Interviewer: The target is the dithiol-disulfide isomerase of Lactobacillus iners: MFELFFFVNPIGGTCHECEKIAFHTMQQYNKKYNYHLIPMASMPSIIDALKNNKGNYDLNLFNQFSGDTFNAIKDFHSIKLLKGNKLAKQFVLNLQEMVNIQKCKYSEELVLQLINNFDISAKTFKEMRQSEYVNMSIDEDLKLINTFNIKVTPTIIIYNYAKDEAGYLFEGKLEINCLKKMFQKPQPQQNKKIALSLHVLKNIT

The starting nanobody, numbered sequentially, is: DVQLQESGGGLVQAGGSLRLSCAASGSDINPIIRGWWRQAPGKEREFVARIDSSDPRDLADSVKGRFTISIDSAENTLALQMNRLKPEDTAVYYCFALNLHPYWGQGTQVTVSS

Designer: All structures and effects on binding here are computed estimates, and none has been tested by experiment.

Interviewer: What does the nanobody mutant D52S+P102D do?

Designer: It is predicted to be strongly deleterious, with no reliable pose. In CDR2, D52 sits near the like-charged target E3, while P102 in CDR3 rests on target Y159 and E165. Serine removes one possible repulsion, but aspartate may create another beside E165.

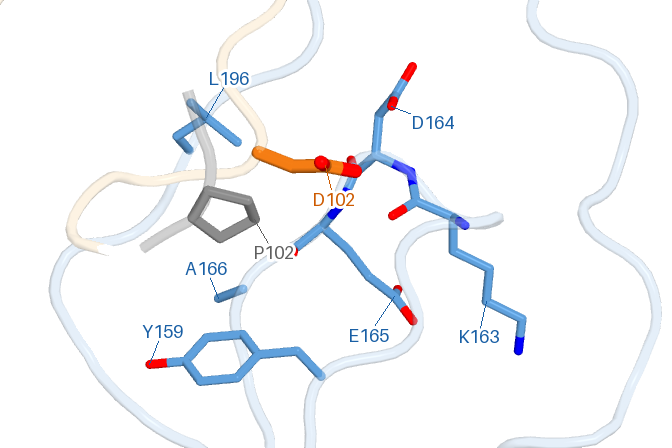
P102D overlaid on the earlier pose near target Y159, D164 and E165, with the old side chain gray, the new one orange and target residues blue. The close-ups each come from a single predicted structure, whose polar contacts are dashed; some don't hold up in repeat predictions, and the text doesn't count them.

Interviewer: And F96W+L100F+P102S, all in CDR3?

Designer: It scores far below the start. Originally F96 lies against target Y161, and L100 meets target T147 and F148 while hydrogen-bonding to Y159 through the backbone. No dependable placement remains. Larger rings may crowd the interface, though losing the proline could also matter.

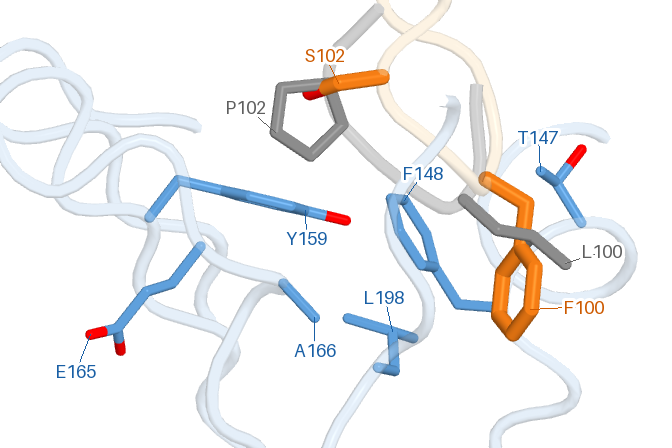
L100F and P102S with target T147, F148, Y159 and E165.

Interviewer: What about R50S alone?

Designer: The predicted effect is strongly negative. R50 in CDR2 forms a salt bridge with target E3, which short, uncharged serine cannot make. The pose becomes uncertain after this single replacement, suggesting that the charge pair anchors the nanobody.

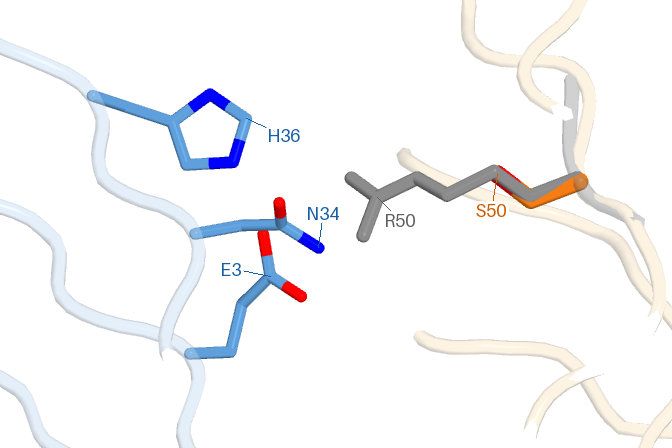
R50S overlaid on the earlier pose near target E3, N34 and H36.

Interviewer: How does I33Y+R50K+L98M+H101F fare?

Designer: It is predicted to bind worse than the start. I33 in CDR1 ordinarily touches target E3, L98 in CDR3 meets target F5 and Y159, and H101 meets target A166. Lysine preserves the charge at 50, yet the mutant has no trustworthy pose. Any of the four could be responsible.

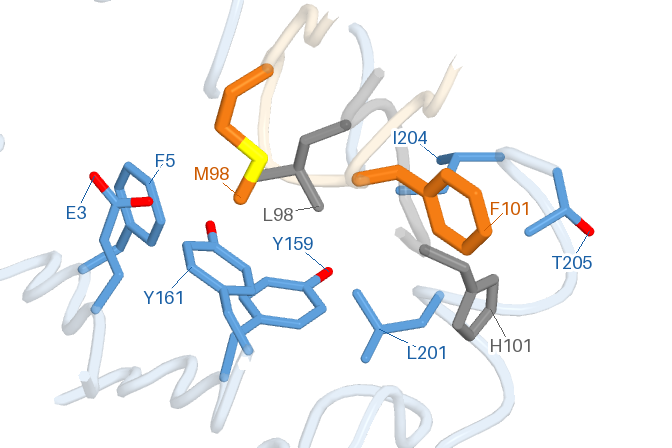
H101F and L98M with target residues including F5, Y159 and Y161.

Interviewer: And D52E+N99R+L100I+H101N?

Designer: This is predicted to be beneficial and becomes the running best. E52 remains near target E3, and R99 in CDR3 only grazes target T147, F148 and Y159, as asparagine did. I100 keeps the backbone bond to Y159 but loses the packing on T147 and F148, while N101 hardly reaches A166. These contacts don't explain the gain.

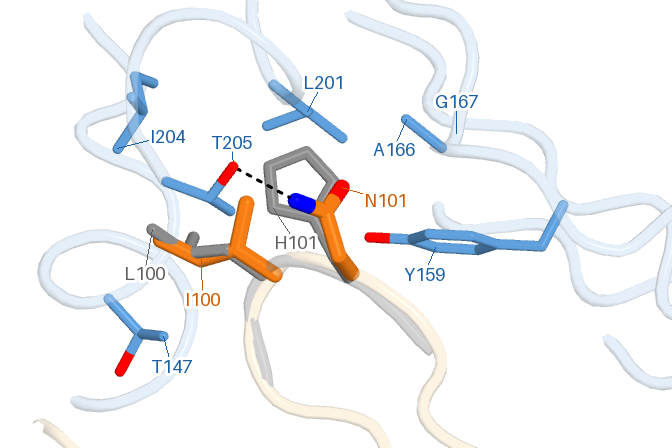
H101N and L100I with target T147, Y159 and A166.

Interviewer: What follows from E52L on that design?

Designer: It scores below the running best, so E52 stays. Leucine removes the negative charge near target E3 and leans on target H36. Nanobody R50 also gains contact with target N34, and I100 with target T147 and F148. Those changes look helpful, leaving the decline unexplained.

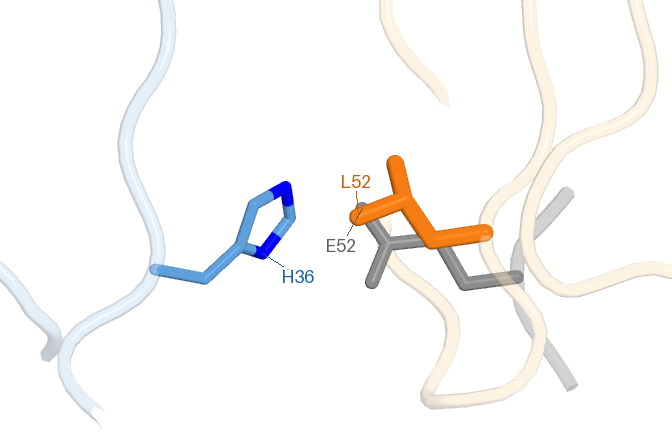
E52L beside target H36.

Interviewer: How about P31F+P102M?

Designer: The pair is computed to be favorable and is carried forward. Position 31 in CDR1 has no consistent target contact with either residue. M102 retains proline's contact with target Y159 and trades E165 for Y161. A flexible, nonpolar chain may fit those tyrosines well, although F31 could contribute indirectly.

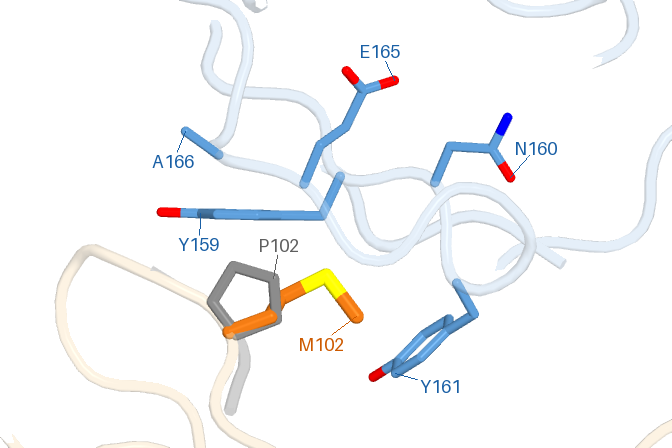
P102M with target Y159, Y161 and E165.

Interviewer: And N30D+R34W+P56T?

Designer: The predicted effect is positive, making this the running best. Positions 30 and 34 in CDR1 and 56 in CDR2 make no lasting contact with the target, before or after. Changes in loop shape or overall charge are possible explanations, but the contacts reveal no cause.

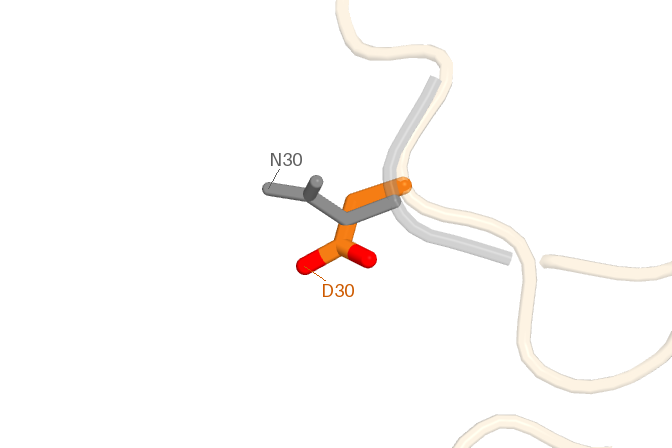
N30D, with no target residue close enough to be drawn.

Interviewer: What does D28T+E52Y+I100V+M102P give?

Designer: It is predicted to bind much worse. Position 28 in CDR1 stays out of contact. Y52 hydrogen-bonds to target N34 and rests on H36, while V100 adds target T147 to isoleucine's contacts with Y159 and L198.

In the running best, M102 spans target Y159, Y161, D164 and E165, with a backbone-to-backbone hydrogen bond to E165. Proline, which has no amide hydrogen to donate, keeps only the Y159 contact. Nanobody I33 also leaves target E3. These losses plausibly outweigh the additions.

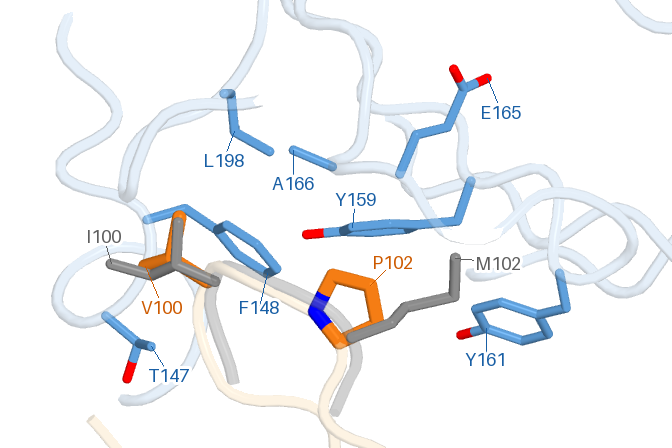
I100V and M102P with target T147, Y159, Y161, E165 and L198.

Interviewer: What happens with I32R+R50N?

Designer: That is computed to be highly unfavorable, and no convincing pose emerges. I32 in CDR1 nestles against target F5, L144, T147 and F148, a largely hydrophobic patch that should suit arginine poorly. N50 also cannot form the salt bridge to target E3. Either replacement might suffice.

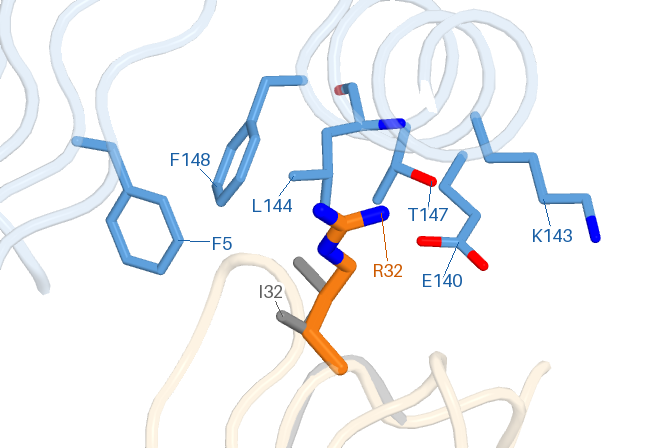
I32R overlaid on the earlier pose near target F5, L144, T147 and F148.

Interviewer: And R50G+F96I?

Designer: It scores far below the running best. Glycine removes the side chain that pairs with target E3, and isoleucine removes the ring lying on target Y161. Placement becomes unreliable, as with R50S, so the separate cost of F96I is unknown.

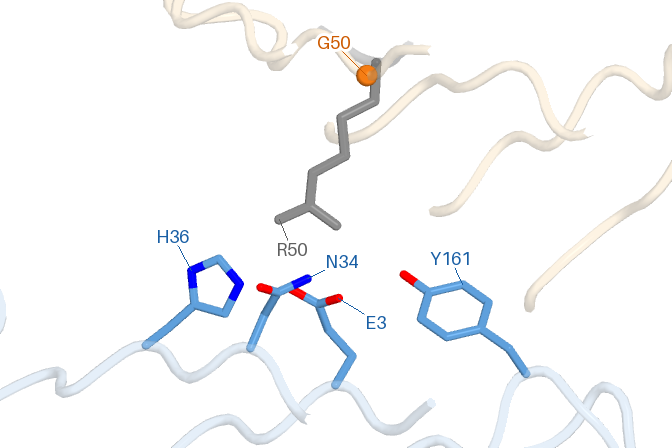
R50G overlaid on the earlier pose near target E3, N34, H36 and Y161.

Interviewer: How does I32P+E52F+M102L compare?

Designer: Its predicted effect is sharply negative, with no well-defined pose. Proline may distort CDR1 at the target's hydrophobic patch, phenylalanine adds bulk near target E3, and branched leucine may not match methionine's reach from target Y159 to E165. Their contributions cannot be separated.

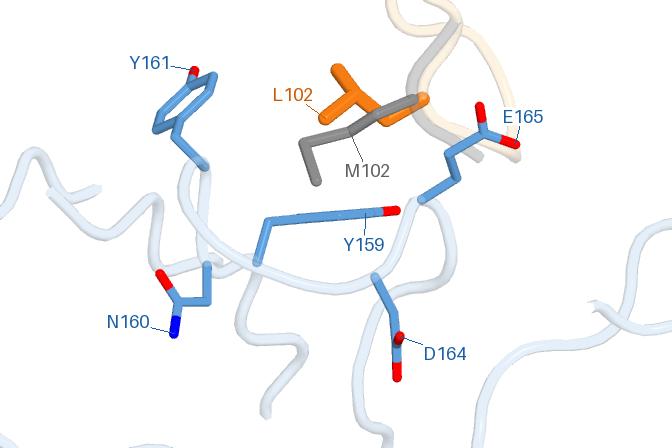
M102L overlaid on the earlier pose near target Y159, Y161, D164 and E165.

Interviewer: What about R99F?

Designer: It is predicted to be strongly deleterious. In the running best, R99 lies against target T147, and with phenylalanine the pose is no longer dependable. Both asparagine and arginine allow a pose, so this position may prefer a polar side chain to a rigid hydrophobic ring.

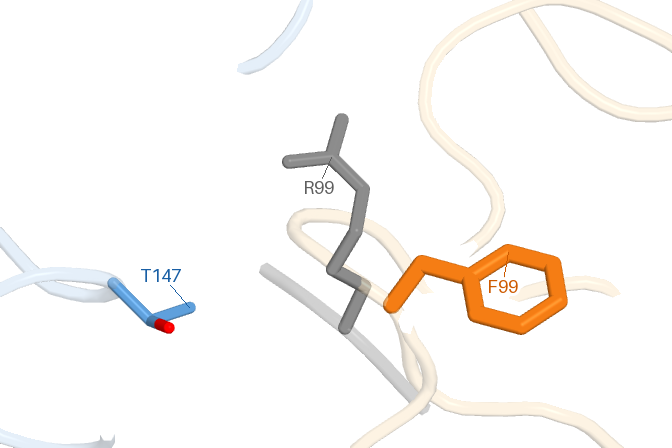
R99F overlaid on the earlier pose beside target T147.

Interviewer: And E52L on the present running best?

Designer: Here it is predicted to bind better, and it is kept. Leucine only brushes target H36, but removes the like charge near E3. That relief may help, yet it also applied when E52L scored lower. The nanobody has since changed at 30, 31, 34, 56 and 102, so the effect apparently depends on that background.

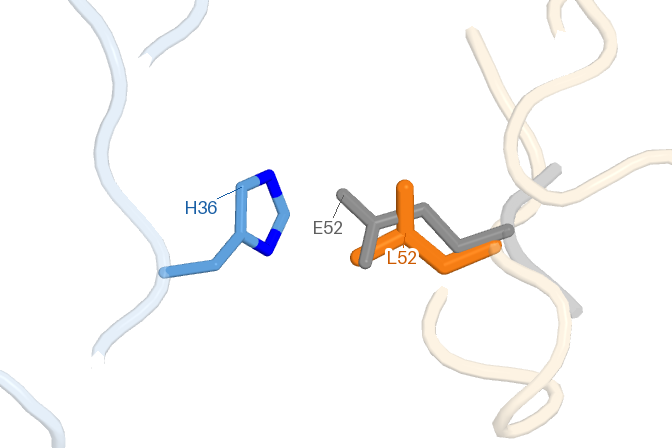
E52L next to target H36.

Interviewer: What does L52D+M102L do?

Designer: The mutant is computed to be very unfavorable, and the pose moves. D52 restores a negative charge and loses the light touch on target H36. M102 covers target Y159, N160, Y161 and E165, whereas leucine reaches just the two tyrosines. Both the charge and the reduced coverage could contribute.

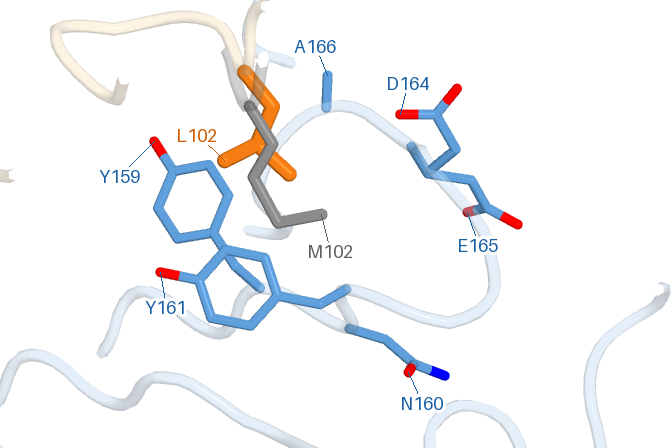
M102L with target Y159, N160, Y161 and E165.

Interviewer: And I33V+I100L?

Designer: It scores far below the running best. The shorter V33 loses target E3 and only skims Y161. L100 keeps the backbone bond to target Y159 but packs against F148 instead of L198. Precise shape seems to matter beyond hydrophobicity, though neither replacement is isolated.

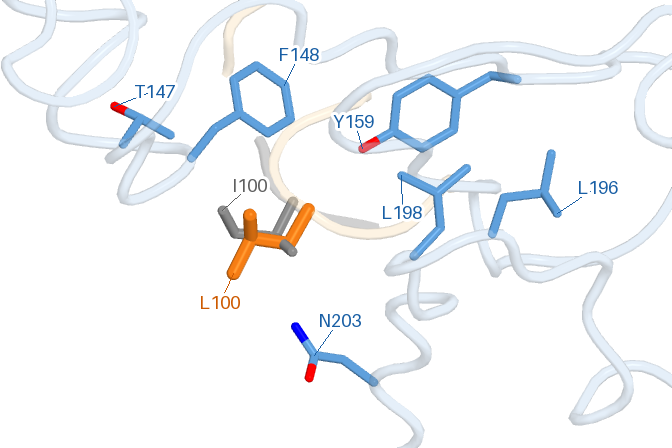
I100L with target F148, Y159 and L198.

Interviewer: How about I33T+F96Y?

Designer: It is predicted to bind far worse, without a credible pose. Threonine makes the side chain against target E3 smaller and more polar, and tyrosine adds a hydroxyl to the ring against target Y161. Either contact may tolerate polarity poorly.

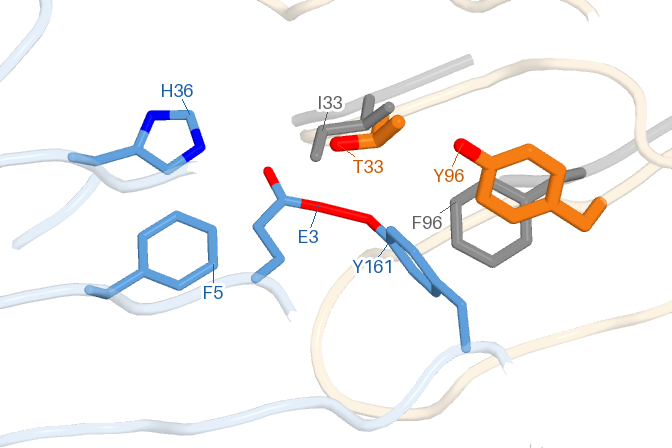
I33T and F96Y with target E3, F5, H36 and Y161.

Interviewer: Which design is best overall?

Designer: The one carrying N30D+P31F+R34W+D52L+P56T+N99R+L100I+H101N+P102M. It is predicted to bind far better than the start, with a confidently modeled interface.

Its sequence is: DVQLQESGGGLVQAGGSLRLSCAASGSDIDFIIWGWWRQAPGKEREFVARILSSDTRDLADSVKGRFTISIDSAENTLALQMNRLKPEDTAVYYCFALRINMYWGQGTQVTVSS

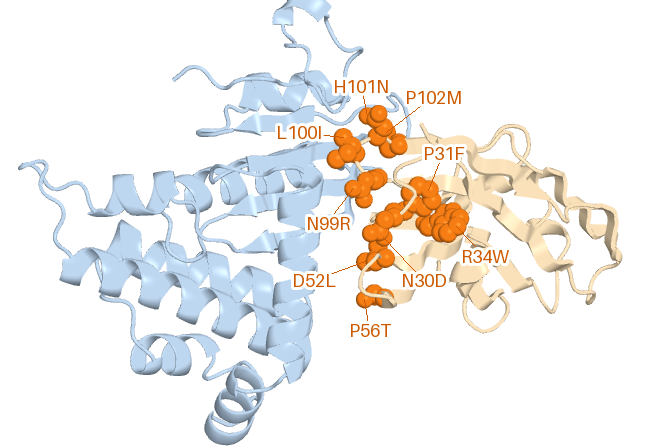
The final complex, with the target pale blue, the nanobody pale orange and side chains that differ from the start as orange spheres.

Interviewer: What does this target want from a binder?

Designer: The predictions favor arginine at nanobody position 50, paired with target E3, and I33 packed against the same glutamate. They favor aliphatic I32 on target F5, L144 and F148, and L98 on F5 and Y159. Target Y161 takes aromatic partners: F96 and the framework's W37 and W104.

In CDR3, they favor R99 against target T147, I100 touching L198 with a backbone bond to Y159, and flexible M102 across Y159, N160, Y161 and E165. Uncharged leucine is preferred to glutamate at 52, but only in the later background.

The clearest changes to avoid are removing R50 and putting phenylalanine at 99. Mutants that alter I32, I33, F96 or M102 also score lower, although that evidence comes only from combined replacements.